# A minibinder against a FeoA family protein from Cellulomonas

The surface that this binder covered on its target, a FeoA family protein from Cellulomonas, consisted of an exposed strand edge and the strands, loops and helices around it. The 78-residue minibinder began with its second strand paired along that edge and its helix lying alongside. All structures and binding effects described here were computed, not measured, and remain predictions however reasonable they seem.

Target sequence: MNLAQCPVDAHARVVALDAEQSMRLRMSELGLRVGAVVRVTQRAAFGGRVVAIGAQRFAVDGQTATRIAIEPVRGAHQSPRL

Starting binder: MSKRRRGFTATLPSPIPDDDGRPISWHILGPYDSDDDAAAAAARARARAFVADIVRYAEREARARGYTPTVDMTEDDQ

The predicted pose of the binder on its target:
């Protein structure tokens, strides 16, 4: 599935980035990379998504969101210890 | 001929610390230029509206947490 299909408040693991190499490198430098676990925090305009990774927030437009392959993650979303 | 695609990158610093005490940062990724003039114009219009929507959300979130928002937008290289 892709990020545009992920519901708000869901956690997901990034499994692929279908983007140009320079954009993939930029995303990776910011922490948005294959293997990252993201939390979808809100919908944005034009089918976009906002995701959180630690202190980083990533706002991706709808087209970019369809190019980010994800898989759902369970159990990671509720860490009462924090 | 095609040239390197450029996206809009904006960093919206927030004084709101996360669990590790680091300030929260917002990154806006995309949209890209297109070879098609009509598609490129539409993409730029959506990009401006998308950026504005995210800036408004980030400011609202910071204010709700008791912080004064500051927006510093940086465009990609030419």
């Amino acid at each position: 599935m892709n990020l545009a299909q992920c519901p708000v408040d869901a956690h997901a693991r990034v499994v692929a980035l279908d983007a140009e190499q320079s954009m993939r490198l930029r995303m990776s430098e910011l922490g948005l990379r294959v293997g990252a676990v993201v939390r979808v925090t809100q919908r944005a305009a034009f089918g976009g998504r906002v995701v959180a990774i630690g202190a980083q927030r990533f706002a991706v437009d709808g087209q970019t969101a369809t190019r980010i392959a994800i898989e759902p993650v369970r159990g990671a979303h509720q860490s009462p210890r924090l | 001929m095609s040239k390197r695609r450029r996206g809009f990158t904006a960093t919206l610093p927030s004084p709101i610390p996360d669990d590790d005490g680091r300030p929260i940062s917002w990154h806006i990724l995309g949209p890209y230029d297109s070879d098609d003039d009509a598609a490129a114009a539409a993409a730029r219009a959506r990009a401006r509206a998308f950026v504005a929507d995210i800036v408004r959300y980030a400011e609202r979130e910071a204010r709700a947490r008791g912080y004064t928002p500051t927006v510093d937008m940086t465009e990609d290289d030419q």

Each variant was made from, and compared with, the best design so far, called the reference.

## The helix face and the loop before the pairing strand

The first variant had asparagine in place of the binder's Asp18, phenylalanine in place of Ile24 and methionine in place of Phe50. In the loop, Asp18 had hydrogen-bonded to the backbone of target Ala55, and Ile24 had rested on target Arg57. From the helix, Phe50 had contacted the target's Ala44, Phe46, Ala59, Val60 and Asp61. Predicted binding was weaker. No reliable complex emerged, so the loss could not be traced to particular contacts.

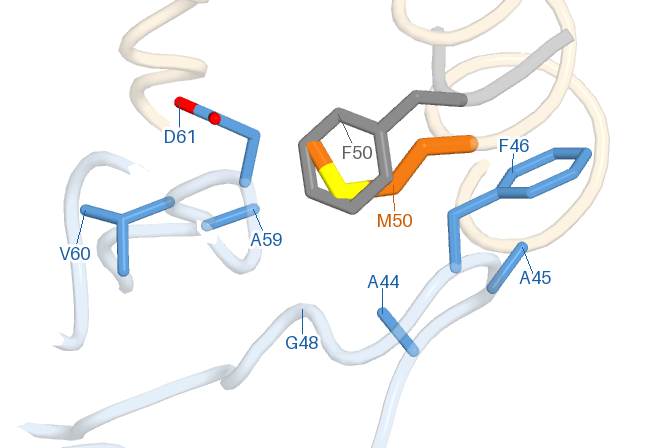
Methionine (orange) in place of binder Phe50 (gray), among target residues (blue) including Ala44, Phe46 and Ala59. Dashes in these pictures mark polar contacts in a single prediction; only those that persist from model to model count as bonds in the text.

Methionine in place of Phe50 appeared again, with lysine in place of Arg5, tryptophan in place of Arg22 and aspartate in place of Ser25. Arg5 had sat near target Arg67, Arg22 had grazed target Ala55, and Ser25 had paired with the target backbone at Ala55 and Arg57. This variant came out behind in the prediction. Its placement was uncertain, and the shared methionine was only a suspect.

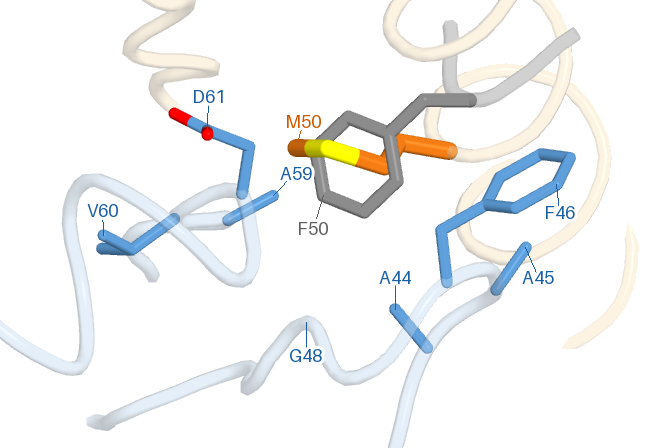
Methionine in place of binder Phe50, near target Phe46, Val60 and Asp61.

Glutamate in place of binder Asp18, the loop contact with target Ala55, was tried alone. Predicted binding was about the same. Glutamate still touched Ala55 but exchanged the hydrogen bond for a salt bridge with target Arg57, perhaps an even trade.

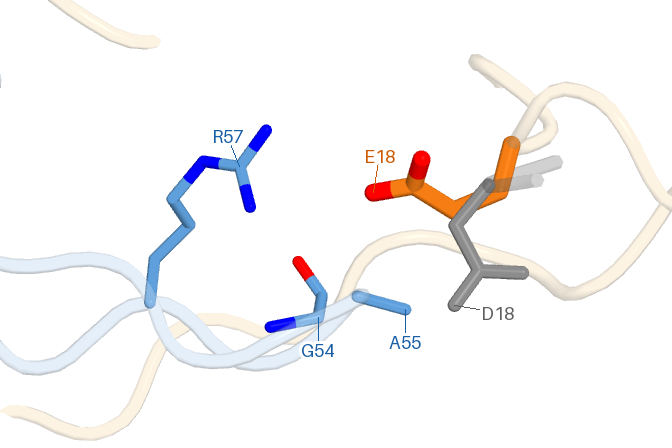
Glutamate in place of binder Asp18, with target Gly54, Ala55 and Arg57.

Tyrosine in place of binder Arg65 removed a positive charge that had stood close to target Arg57. The variant came out level in the prediction. Its pose was unreliable, leaving it unclear why relieving an apparent repulsion brought nothing.

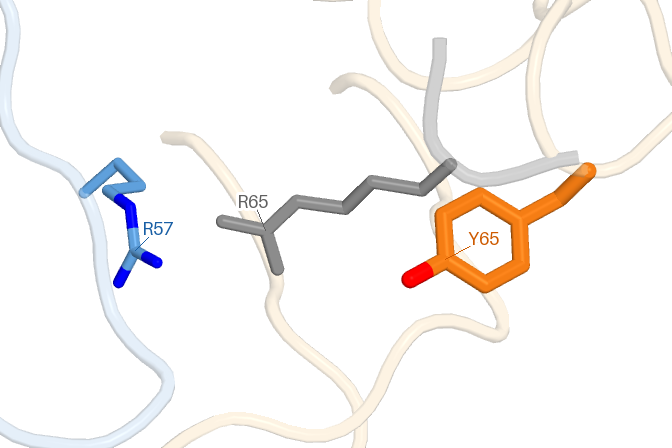
Tyrosine in place of binder Arg65 near target Arg57, overlaid on the earlier design's pose.

Next came proline in place of Phe50, the binder ring lying between target Ala44 and Val60. This was predicted to impair binding, and no dependable pose was found. Losing the broad aromatic surface may have mattered, as in the methionine variants, though proline also tends to break helices.

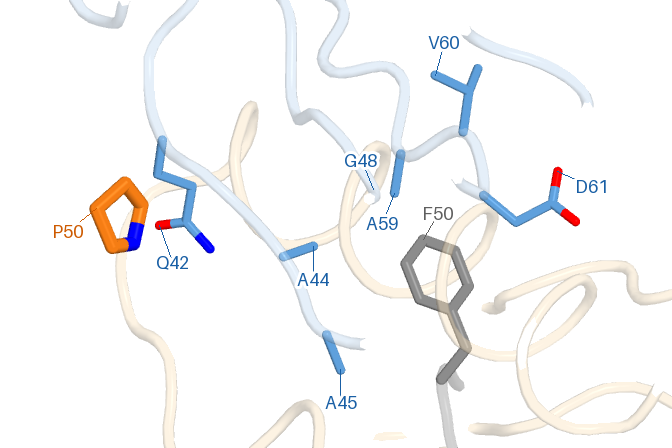
Proline in place of binder Phe50, overlaid on the earlier pose beside target Ala44, Ala59 and Val60.

Another variant combined serine in place of binder Asp18, alanine in place of Ile24, phenylalanine in place of Tyr32 and aspartate in place of Ile54. The old residues had touched the target's Ala55, Arg57, Met23 and Ala59, respectively. It was less likely to bind, by the model. Its contacts were unresolved, but a charge against the nonpolar Ala59 was one plausible cost.

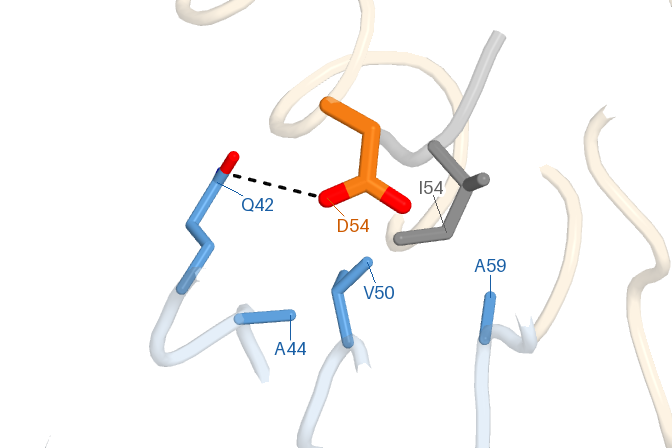
Aspartate in place of binder Ile54, with target Gln42, Ala44, Val50 and Ala59.

Lysine in place of binder Arg46 altered a helix residue that had only brushed target Phe46 and Gln63. Predicted binding hardly moved. Lysine settled against Phe46 and kept the positive charge, which may explain the tolerance.

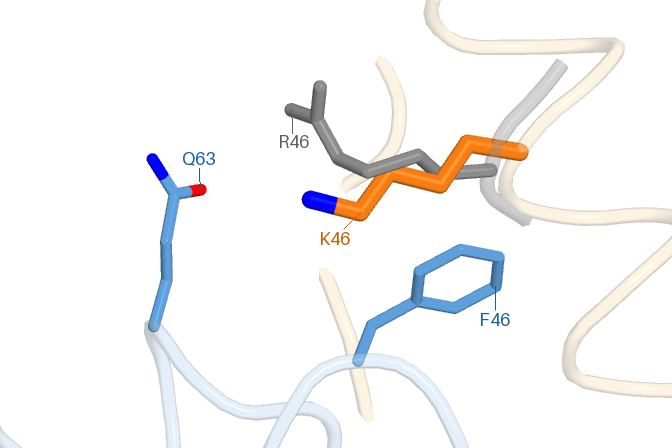
Lysine in place of binder Arg46, beside target Phe46 and Gln63.

## The middle of the pairing strand

The binder's His27 had contacted target Leu30, Gln56 and Phe58, hydrogen-bonding to Gln56, while its Leu29 had lain against target Met27 and Val60. Both also paired with the target backbone. One variant put phenylalanine in place of His27 and tryptophan in place of Leu29, plus isoleucine in place of Arg46 and lysine in place of Phe50 on the helix. It was expected to be a weaker binder. With no trustworthy pose, a lost hydrogen bond, crowding and a buried charge all remained possible causes.

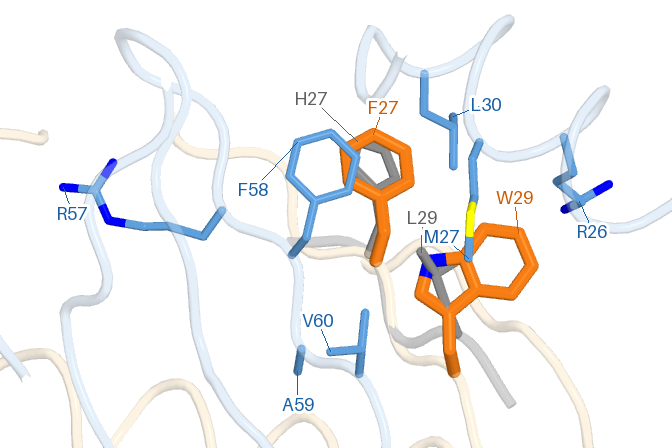
Tryptophan in place of binder Leu29 and phenylalanine in place of His27, near target Met27, Leu30 and Phe58.

The next had phenylalanine in place of binder Arg22, glutamine in place of Trp26, valine in place of His27 and isoleucine in place of Phe50. Trp26, changed for the first time, had leaned on target Val50 and Arg57. Predicted binding was weaker, and the model could not settle on an arrangement. Removing several rings together probably cost packing surface.

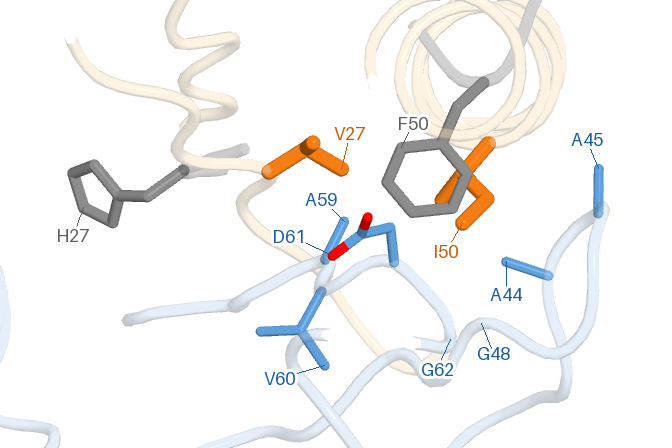
Isoleucine in place of binder Phe50 and valine in place of His27, overlaid on the earlier pose with target Ala44, Ala59 and Asp61.

Tyrosine in place of binder Trp26 came with glutamate in place of Arg46, asparagine in place of Glu61 and serine in place of Arg65. Glu61 had made only glancing contact with target Arg57, which also neighboured Trp26 and Arg65. The set was predicted to impair binding. The complex was too uncertain to show why.

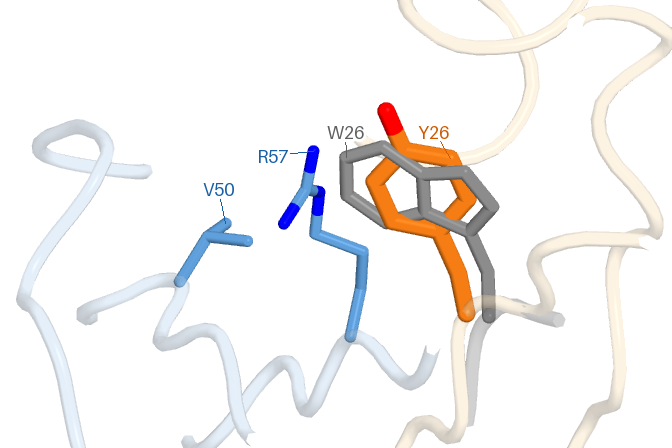
Tyrosine in place of binder Trp26, with target Val50 and Arg57.

Tyrosine in place of Trp26 was then combined with lysine in place of binder Asp18, glutamate in place of Asp19 and arginine in place of Glu61. Asp19 had lacked a steady contact, while the others had bordered target Ala55 or Arg57. This variant came out behind in the prediction, without a credible pose. The smaller ring might have contributed to both tyrosine results, but it was never tested alone. The starting design was still the reference.

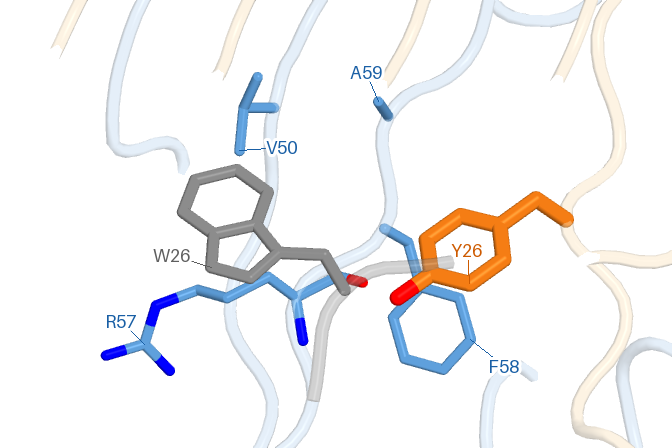
Tyrosine in place of binder Trp26, overlaid on the earlier pose near target Val50, Arg57 and Ala59.

## The end of the pairing strand and its neighbours

Threonine in place of binder Pro31 changed a residue that had scarcely reached target Asp61. The replacement was predicted to improve binding and was carried into a new reference. Thr31 made backbone hydrogen bonds to target Asp61 and Thr64, and its side chain also bonded to Thr64. Elsewhere, binder Trp26 gained contact with target Ala59, while binder Leu29 lost contact with target Val60. Proline has neither a backbone NH nor a hydroxyl, so threonine probably let the hydrogen bonding extend farther along the target.

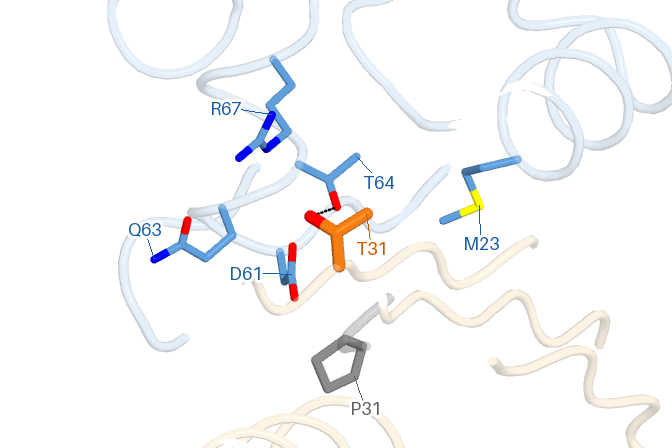
Threonine in place of binder Pro31, with target Asp61, Thr64 and Arg67.

On the binder's first strand, leucine in place of Phe8 removed a ring that had skimmed target Met23. Predicted binding was weaker than for the new reference. Leu8 had no steady target contact, binder Trp26 left target Ala59, and Thr31 lost its backbone bond to target Thr64. The ring may have helped position the pairing strand.

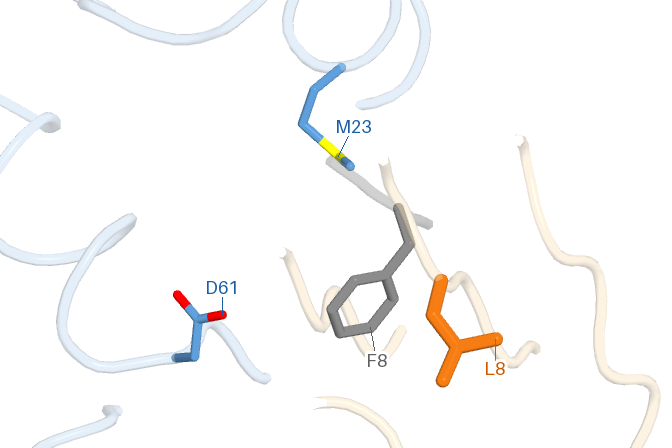
Leucine in place of binder Phe8, with target Met23 and Asp61.

Valine in place of binder Leu29 shortened a residue that touched target Met27 and now paired with the backbone of target Ala59 and Asp61. The prediction was essentially unchanged, and leucine stayed. Valine kept all those contacts, suggesting that the extra length was dispensable.

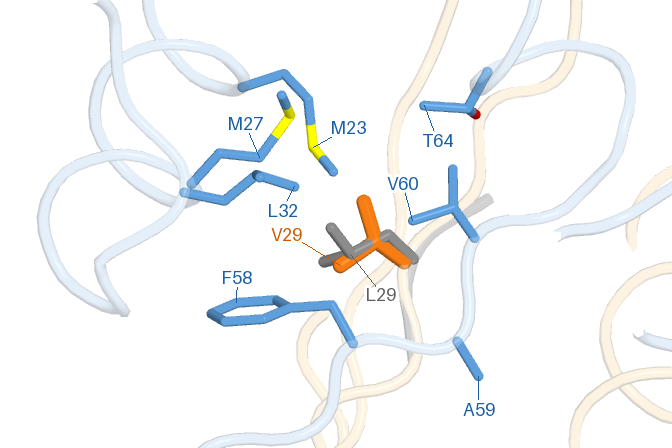
Valine in place of binder Leu29, near target Met27, Ala59 and Val60.

A further variant had isoleucine in place of binder Arg5, histidine in place of Asp33 and asparagine in place of Asp53. Arg5 had touched target Glu20 and lain near target Arg67, Asp33 had formed a salt bridge with Arg67, and Asp53 had grazed target Ala45. The variant was less likely to bind, by the model. Ile5 met target Met23, Asn53 remained marginal and His33 had no steady partner. Binder Arg46 gained contact with target Phe46, but Trp26 lost target Ala59 and His27 lost its bond to target Gln56. The missing salt bridge was a plausible cause, though not an isolated one.

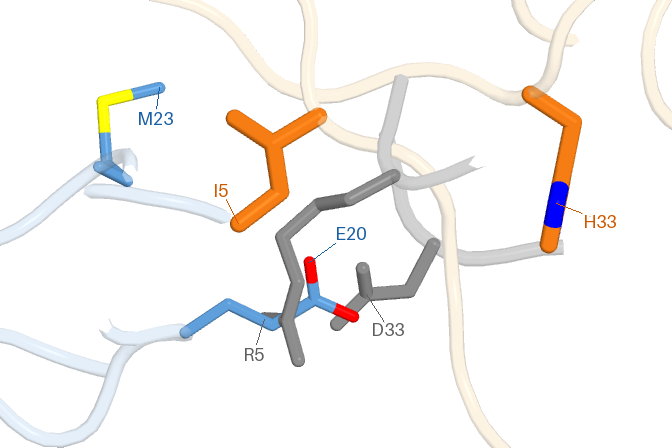
Isoleucine in place of binder Arg5 and histidine in place of Asp33, with target Glu20 and Met23 and the old binder overlaid on the new pose.

Valine in place of binder Ile54 trimmed a helix residue resting on target Ala59. The result was expected to be a weaker binder. Valine still reached Ala59, but binder Trp26 no longer did, and Thr31 lost a hydrogen bond to target Thr64. Together with the earlier aspartate variant, this suggested that the position needed enough nonpolar bulk to seat the binder.

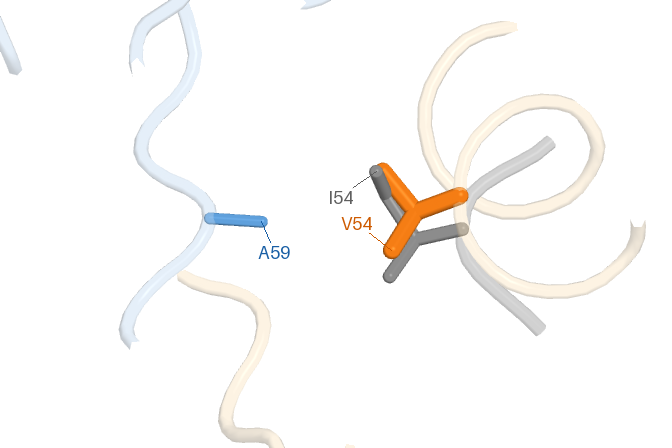
Valine in place of binder Ile54, beside target Ala59.

## The binder's sheet and its periphery

Arginine in place of binder Thr9, threonine in place of Ser25 and alanine in place of Gly30 were tried together. Thr9 had contacted target Met23 and Arg26, Ser25 had paired with target Ala55 and Arg57, and Gly30 had lightly touched target Met23, Asp61 and Thr64. Predicted binding was far stronger, and all three replacements entered the reference.

Arg9 lay against target Arg26 despite their like charges, Thr25 kept the backbone pairing, and Ala30 rested on target Asp61. Binder Arg5 gained packing, a hydrogen bond and a salt bridge with the target's Asp18. Meanwhile, the binder's own Asp18 stopped packing against target Ala55, and its Ala49 and Phe50 lost target Phe46. Threonine favors strands more than serine does, and alanine is less flexible than glycine, so a firmer pairing strand was a reasonable inference. No single replacement could be credited.

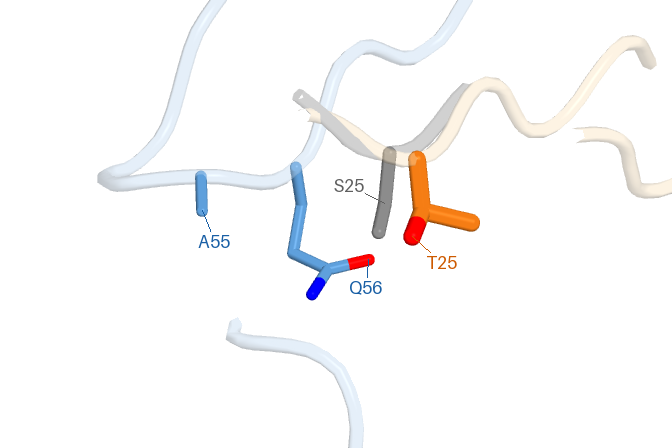
Threonine in place of binder Ser25, with target Ala55 and Gln56.

Valine in place of binder Met73 changed a loop residue with no steady target contact. The variant came out level in the prediction and was not adopted. Valine likewise found no partner, which probably explained the indifference, although binder Arg9 lost its packing against target Arg26.

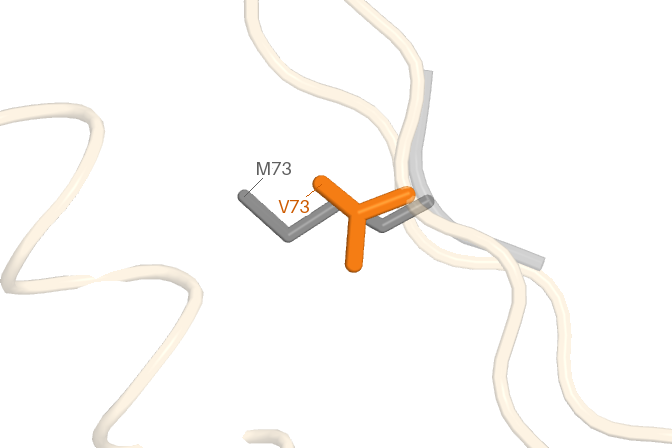
Valine in place of binder Met73, with the old binder overlaid on the new pose and no target residue close enough to draw.

Valine in place of Met73 returned with glycine in place of binder Asp20, isoleucine in place of Leu29 and leucine in place of Ala58. Only Leu29 had steadily engaged the target, pairing with its Ala59 and Asp61 and, in this reference, touching its Val60. The variant came out ahead in the prediction and became the reference. Ile29 kept the backbone bonds without the Val60 contact, and the others made no steady target contacts. The interface therefore did not explain the gain, which may have arisen within the binder's fold.

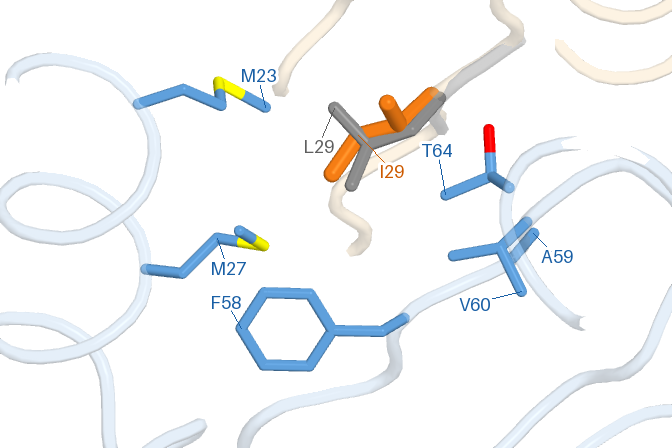
Isoleucine in place of binder Leu29, near target Met27, Ala59 and Val60.

## The interface as a whole

That last variant was the best overall, with a confidently modelled interface and far stronger predicted binding than the start. It carried the replacements Arg9, Gly20, Thr25, Ile29, Ala30, Thr31, Leu58 and Val73.

Final binder: MSKRRRGFRATLPSPIPDDGGRPITWHIIATYDSDDDAAAAAARARARAFVADIVRYLEREARARGYTPTVDVTEDDQ

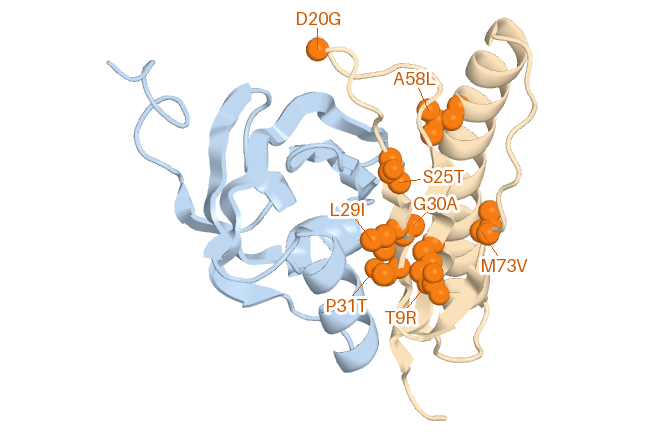
The final complex, with the target pale blue, the binder pale orange and side chains that differ from the start as orange spheres.

Above all, the predictions favored a binder strand hydrogen-bonded along the target's edge from Ala55 to Asp61. The clearest single lesson was threonine rather than proline at binder position 31, extending those bonds to target Thr64. Threonine at 25, alanine at 30 and arginine at 9 were favored as a group, while position 29 accepted leucine, valine or isoleucine.

Around that strand, the favored designs kept rings at binder Trp26, His27 and Phe50, covering the target's Val50, Phe58 and Ala59, although the evidence came mostly from combined replacements. They also kept complementary charges, with binder Arg5 meeting target Asp18 and binder Asp33 meeting target Arg67. The predictions argued against proline at binder position 50, against shrinking Ile54 or Phe8, and against exchanging several interface side chains at once. Single replacements at binder positions 18, 46, 65 and 73 made little predicted difference.